Side-chain changes in a minibinder for a zinc uptake regulator

The target is the zinc uptake regulator, a Fur family transcriptional regulator.

Target sequence: MSNACAHAHNHDHAPTPDARAARLEAAQTLCVDSGERMTSSRLRTYELILEANGPIKAYDVIDRFHPEGAAKPPTVYRALSFLEQMGLIHRIESLNAFVACDTHDHKHTAGFLLCECCGQSEEIAIPNVADVETRAAKTGFRVNHITLEARGLCQACQTDH

Starting binder sequence: SALDGLTPDELLSVFFRDFQRRTEAAIKKYGLNDEQTEAAGLEIYKALLKKYPKLPKKYRKLE

Structure prediction before any mutation:
């Protein structure tokens, strides 16, 4: 009855149906407040990411987009770009996968703890990266994106050994 | 080239960022509305399929 189920429960990032509905409503409000539209394609893409148990890849979103068929890839890619720009989702670069943002501050740079055993991710606040940007600028490098990703074991996977 | 050593997932990442950059540039340059943006996205996608011929087959579907 035991510890294998504790693994799944400890690593479940999928919200309950009520929590998903609240996040969908908040995302729609954010779009309206920003002068943007949560189109059906954007909404469906966000729904699939919220429903995922952990990071989801673009091709899984494409394949699951319609009840009886895949989306056209550029439709999903544009929706992902929009959701990322709004701060509603984050891309985990090392996995080439997406997660819903865990905070109500959708305009932040995120770091991630990635469990090598179960594959789940946890979003964390990252340290001050201004030194990285300053050093890059001194070399003439333009920084477009910074991410922090740490690999290891979550608490549940350590207890299972 | 720099692309020759990439795994399929790394190549998809490069493809996605290139697509994102080009669509954003087109929207800004031409002030595209939603319908125009959808059409531009399809054309950019088609052009990028030619630029990245090693992209996995499941991402090579055309309209």
């Amino acid at each position: 009855m035991s510890n294998a189920c504790a693994h799944a429960h400890n690593h479940d990032h999928a919200p309950t149906p009520d929590a998903r509905a609240a996040r969908l409503e908040a995302a729609q409000t954010l779009c309206v407040d920003s002068g943007e539209r949560m189109t059906s394609s954007r909404l469906r893409t966000y729904e699939l990411i919220l429903e995922a148990n952990g990071p989801i890849k673009a091709y899984d979103v494409i394949d699951r987009f319609h009840p009886e068929g895949a989306a056209k890839p550029p439709t999903v890619y544009r929706a992902l770009s929009f959701l990322e720009q709004m701060g509603l989702i984050h891309r985990i670069e090392s996995l080439n996968a997406f997660v819903a943002c865990d905070t109500h501050d959708h305009k932040h740079t995120a770091g991630f703890l990635l469990c090598e055993c179960c594959g789940q991710s946890e979003e964390i606040a990252i340290p001050n990266v201004a030194d990285v940007e300053t050093r890059a600028a001194k070399t003439g490098f333009r920084v477009n994106h910074i991410t922090l990703e740490a690999r290891g074991l979550c608490q549940a996977c350590q207890t299972d050994h | 080239s720099a692309l020759d050593g990439l795994t399929p997932d790394e190549l998809l990442s490069v493809f996605f960022r290139d697509f994102q950059r080009r669509t954003e540039a087109a929207i800004k340059k031409y002030g595209l509305n939603d319908e125009q943006t959808e059409a531009a996205g399809l054309e950019i996608y088609k052009a990028l399929l030619k630029k990245y011929p090693k992209l996995p087959k499941k991402y090579r579907k055309l309209e």

All structures and binding effects described here are computed rather than measured.

In the first trial, E63->Q leaves the binder about as sticky toward the target as before, by prediction. Binder E63, in a loop, only grazes target K72, and Q63 has no lasting contact, so little seems to be at stake. The starting design remains the reference, the best design so far and the basis for each new trial.

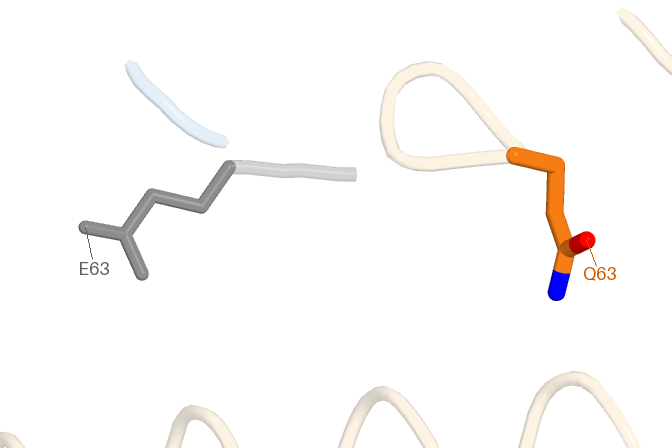
E63->Q, with the old binder laid onto the new pose, the old side chain gray and the new one orange; target residues, blue in close-ups, are too distant to appear. These views use one predicted model apiece and draw its polar contacts as dashes; the text goes by what most predictions agree on, which may be fewer bonds.

Following D9->E and F19->W, the complex shows impaired predicted binding. In the reference's first helix, D9 forms a salt bridge with target K57, while F19 rests against target P74, Y77 and R78. The variant cannot be placed reliably and is dropped. Tryptophan may be too large for the phenylalanine site, but the two effects cannot be separated.

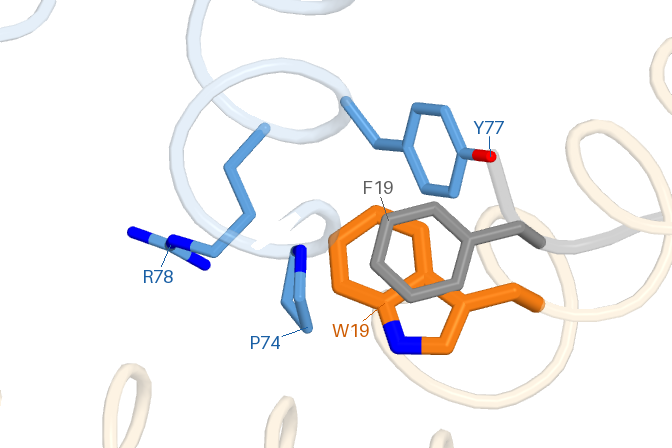
F19->W beside target P74, Y77 and R78.

Introduced into the reference, F16->Y and L42->V produce a predicted gain in binding. Binder Y16 keeps the ring's packing against target Y77, L80, R91 and F98 and adds hydrogen bonds to target E84 and the backbone of S81. Binder position 42, in the second helix, only brushes target P74 either way, and binder T23 now meets target R78. The added hydroxyl plausibly suits the polar rim of this aromatic site, although neither change is tested alone. Both are carried forward.

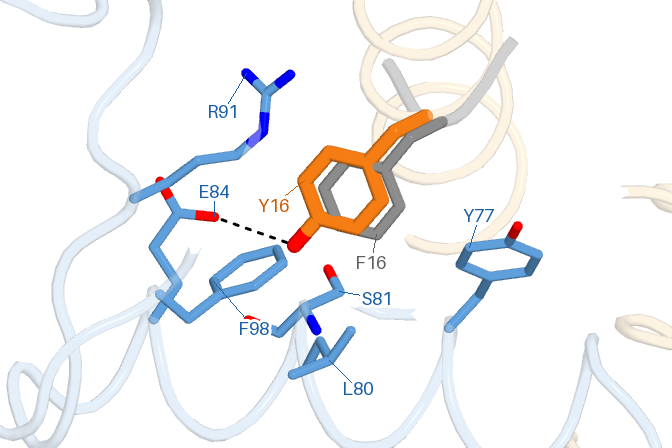
F16->Y among target Y77, L80, S81, E84, R91 and F98.

For the D9->Q and S13->W variant, the result is a loss in computed binding relative to the reference. The changes replace the binder's salt-bridge partner for target K57 and the small serine that hydrogen bonds to target R91. No dependable pose emerges, so crowding by tryptophan is only a possible cause. Neither change is kept.

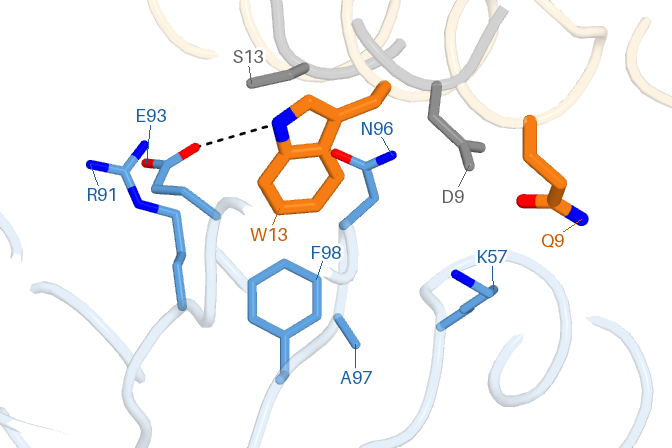
S13->W and D9->Q near target K57, R91, E93 and N96.

In the next trial, D9->Y and S13->Y render the modelled binder far less sticky. The same links to target K57 and R91 are at stake, and the variant's placement is again uncertain. A large ring may not fit where serine sat, though the change at binder position 9 could contribute. The reference stands.

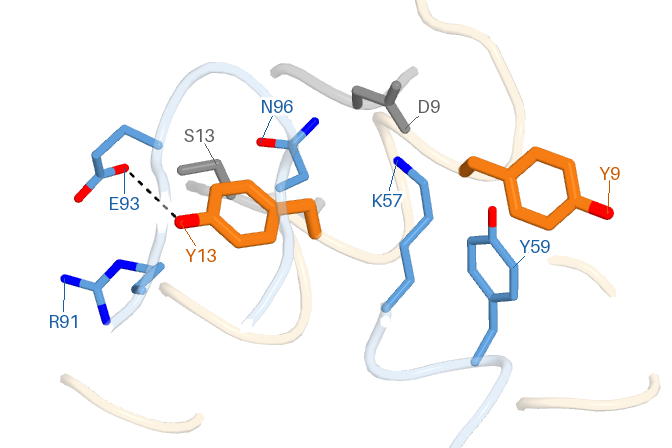
S13->Y and D9->Y near target K57, Y59, R91, E93 and N96.

Following E63->Q, now made in the current reference, predicted binding is essentially unchanged. Neither side chain holds a steady contact with the target, which probably explains why removing the charge matters little. The binder keeps E63.

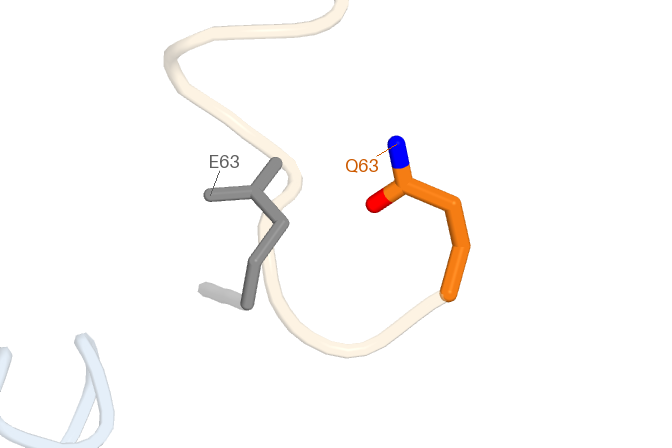
E63->Q, with the old binder laid onto the new pose and no target residue near enough to draw.

Introduced into the reference, Q20->Y produces a large predicted loss in binding. Binder Q20, in the first helix, lies against target S81 and hydrogen bonds to both S81 and E84. The variant has no trustworthy pose and is discarded. A rigid ring presumably cannot stand in for a flexible amide that both donates and accepts hydrogen bonds.

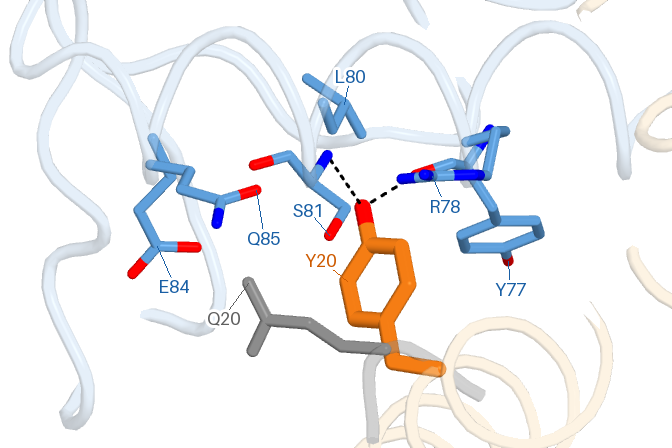
Q20->Y among target Y77, R78, L80, S81, E84 and Q85.

Binding is computed for the E24->D and T37->A variant, and the result is a gain over the reference. The shorter binder D24 keeps a hydrogen bond to target Q85 but no longer packs against it. Where binder T37 leaned on target R78, A37 hydrogen bonds to it through the backbone. Binder T23 loses its contact with that arginine, and binder K58 gains one with target Y59. Shorter side chains may let the helices settle differently, but the credit belongs to the pair, and both enter the reference.

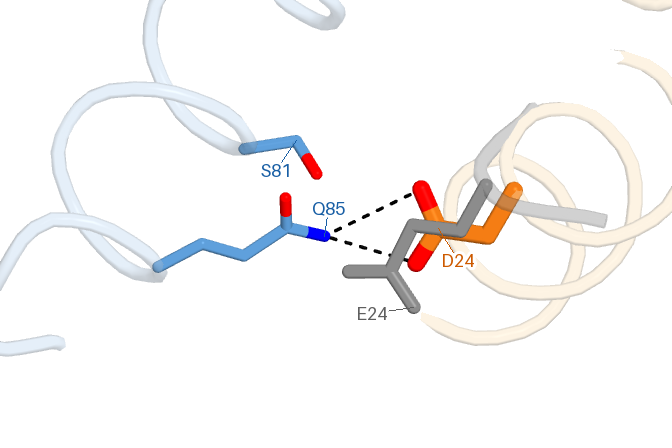
E24->D beside target S81 and Q85.

Together, D9->W and Y59->W make the binder no more or less sticky in prediction. Binder W9 trades the salt bridge for packing against target K57 and N96, plus a backbone hydrogen bond to N96. In the binder's loop, W59 rests on target Y59 as the tyrosine did, while binder R17 stops packing against target R91. The new contacts may offset the lost ones, suggesting that the salt bridge is replaceable. Neither change is adopted.

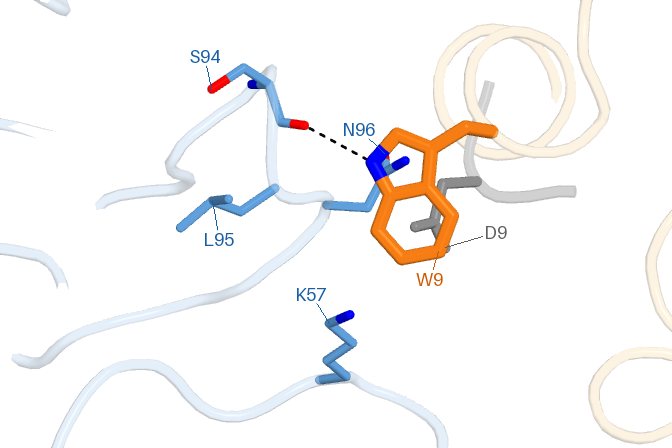
D9->W beside target K57, S94, L95 and N96.

Following Q20->T and A37->Y, the complex shows severely impaired predicted binding. Binder T20 still touches target S81 but loses the hydrogen bonds to S81 and E84, probably for lack of reach. Binder Y37 lies against target R78 without the backbone hydrogen bond that alanine made. Either change could be responsible, and both are set aside.

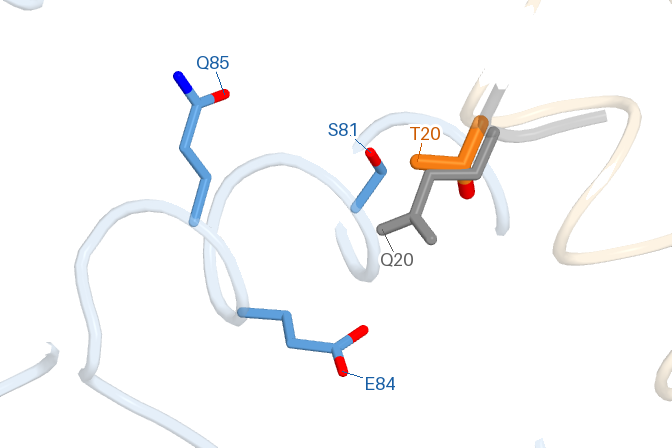
Q20->T beside target S81, E84 and Q85.

Made in the reference, F19->I and Y59->A produce a large loss in modelled binding. They remove two binder rings, one lying across target P74, Y77 and R78 and the other against target Y59. The variant cannot be positioned with confidence, so lost packing surface is a likely but unconfirmed cause. The reference is retained.

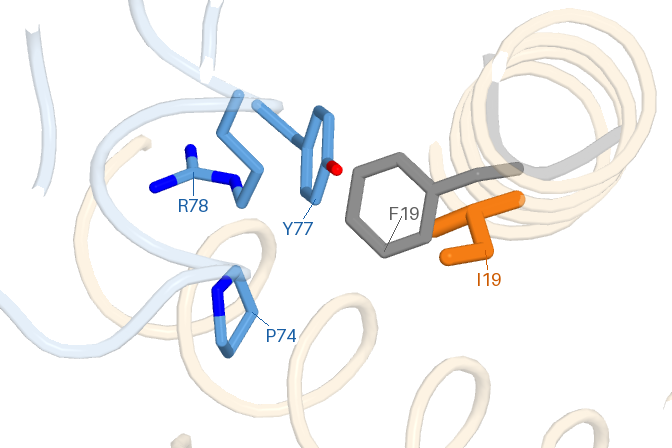
F19->I near target P74, Y77 and R78, with the variant laid onto the earlier design's pose.

For the F19->I and D24->S variant, predicted binding falls far below the reference. The binder gives up the same F19 ring, along with the aspartate that hydrogen bonds to target Q85, and no reliable pose results. The recurrence of I19 suggests that a branched aliphatic side chain is a poor substitute for the flat ring, though neither trial isolates it. Both changes are dropped.

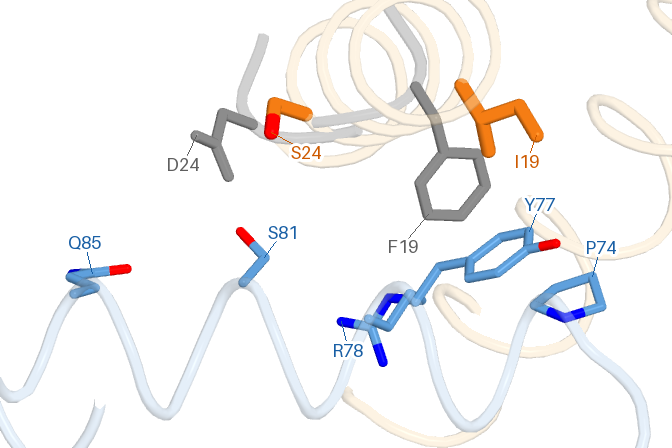
F19->I and D24->S near target P74, Y77, R78, S81 and Q85.

In the next trial, D34->E and Y45->F leave the binder's expected stickiness about the same. In the second helix, binder E34 exchanges a salt bridge with target R37 for bridges with target R42 and R78, and touches target T39. Binder F45 covers target P73, P74 and Y77 as tyrosine did. The acid apparently has a choice of arginines, and the hydroxyl seems dispensable. The reference stays as it is.

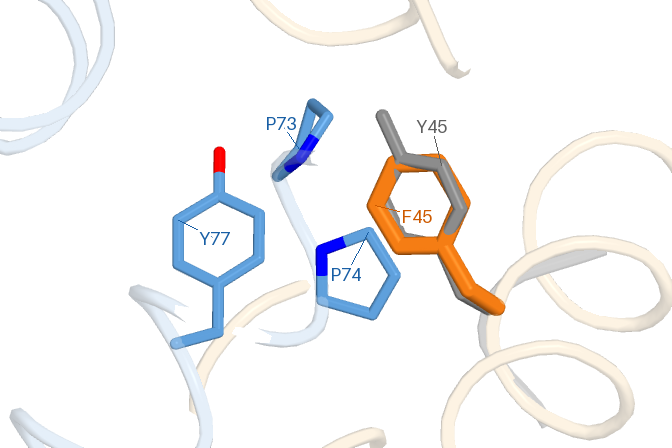
Y45->F beside target P73, P74 and Y77.

Following L12->G, the complex shows improved predicted binding. Binder L12 packed against target N96, whereas G12 hardly reaches target R91 and N96. Its neighbours gain, however: binder D9 now rests on target L95 and N96, and binder S13 adds a hydrogen bond to the backbone of target E93. Binder R17 and L62 lose their packing on target R91 and P74, respectively. Glycine usually destabilizes a helix, but here removing bulk may let the first helix sit closer. The change is carried forward.

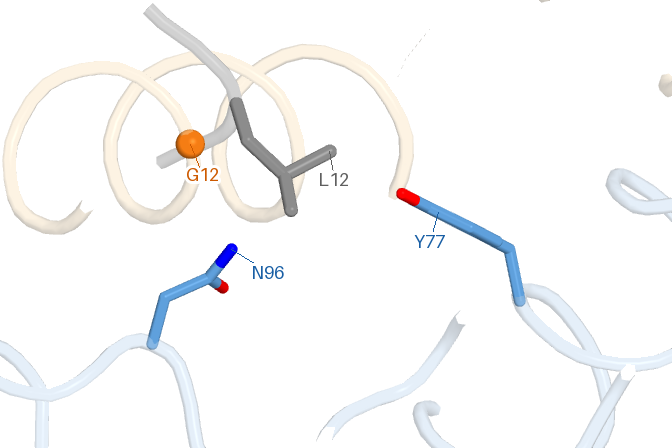
L12->G beside target Y77 and N96.

Introduced into this reference, S13->F produces a large predicted loss in binding. Binder F13 packs against target R91, E93 and N96 but forfeits serine's hydrogen bonds to R91 and the E93 backbone. Other contacts shift too, and binder E38 loses its hydrogen bond to target T75. The ring seems to disturb the binder's seating, consistent with the earlier losses involving tryptophan and tyrosine here. Serine stays.

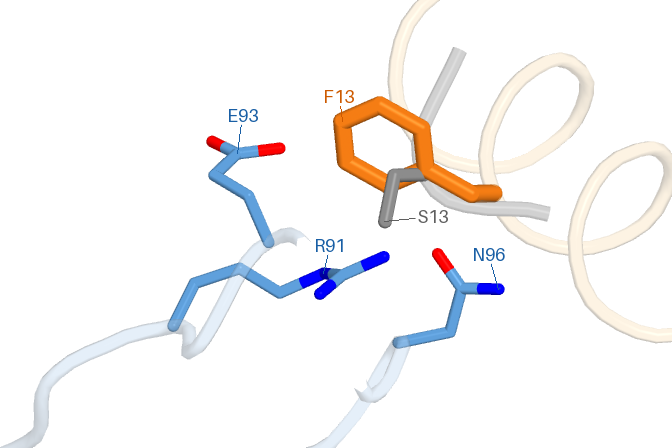
S13->F beside target R91, E93 and N96.

Binding is computed for the R17->K variant, and the result is near parity with the reference. Binder R17 forms salt bridges with target E84 and E93 and a hydrogen bond with target H145. K17 loses these and packs against target R91, a like charge close to either side chain. Binder G12 and S13 gain contacts with target N96, while binder D9 loses one. The contacts do not readily explain why losing the bridges costs so little. R17 is retained.

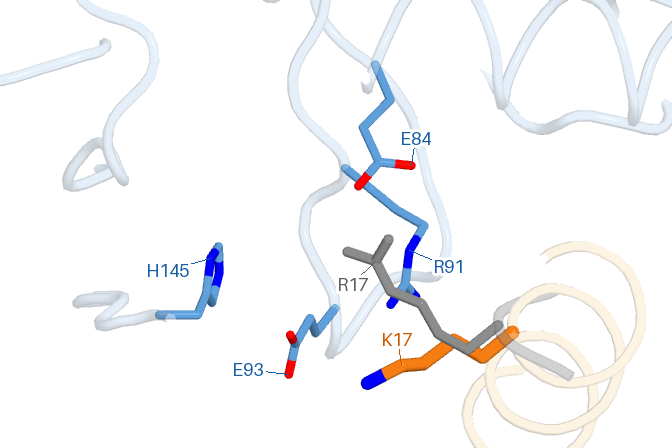
R17->K among target E84, R91, E93 and H145.

In another trial, Q20->H renders the binder less sticky in prediction. Binder H20 keeps a hydrogen bond to target S81 but bonds to target Q85 instead of E84, and binder D24 loses its own bond to Q85. Histidine thus appears to reproduce only part of glutamine's network while competing with a neighbour. The change is not kept.

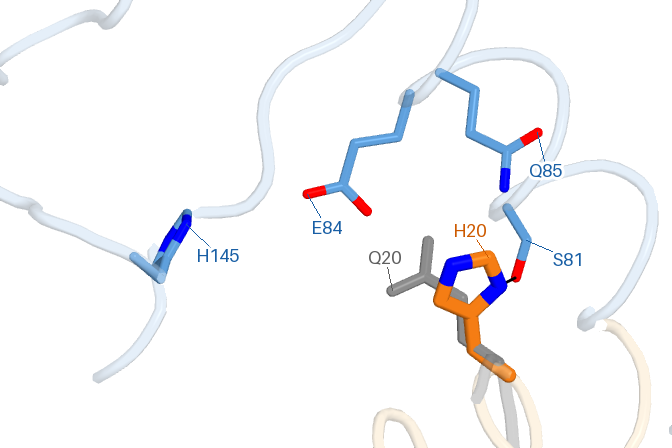
Q20->H near target S81, E84, Q85 and H145.

The best design overall carries L12->G, F16->Y, E24->D, T37->A and L42->V. It ranks far above the start in predicted binding, and its interface is modelled with confidence.

Final binder sequence: SALDGLTPDELGSVFYRDFQRRTDAAIKKYGLNDEQAEAAGVEIYKALLKKYPKLPKKYRKLE

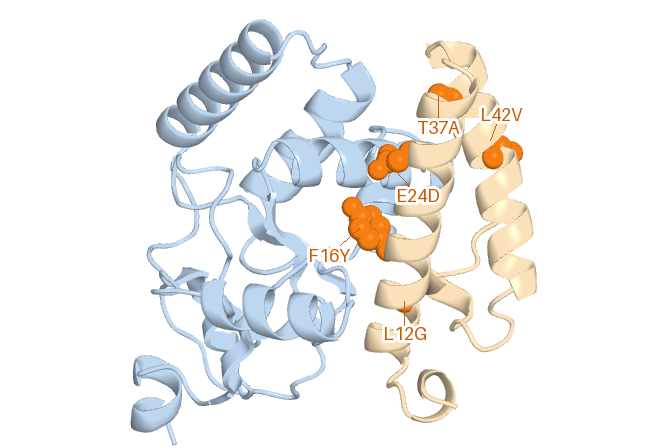
The whole final complex, with the target pale blue, the binder pale orange and side chains that differ from the start as orange spheres.

The predictions favor a binder whose first helix lays aromatic rings, F15, Y16 and F19, around target Y77, with the tyrosine also hydrogen bonding to target S81 and E84. Beside these, they favor glycine over leucine at binder position 12, a small hydrogen-bonding serine at 13 and glutamine at 20. The short binder residues D24 and A37 are favored as a pair. The second helix supplies acids at 34 and 38 for the target's arginines and a ring at 45 for target P73 and P74, while a ring at binder position 59 meets target Y59.

Binder positions 9, 17, 34, 45 and 63 each tolerate at least one substitution. The changes to avoid are large rings at 13, tyrosine or histidine at 20 and, on the evidence of paired changes only, isoleucine or tryptophan at 19 and threonine at 20 combined with tyrosine at 37.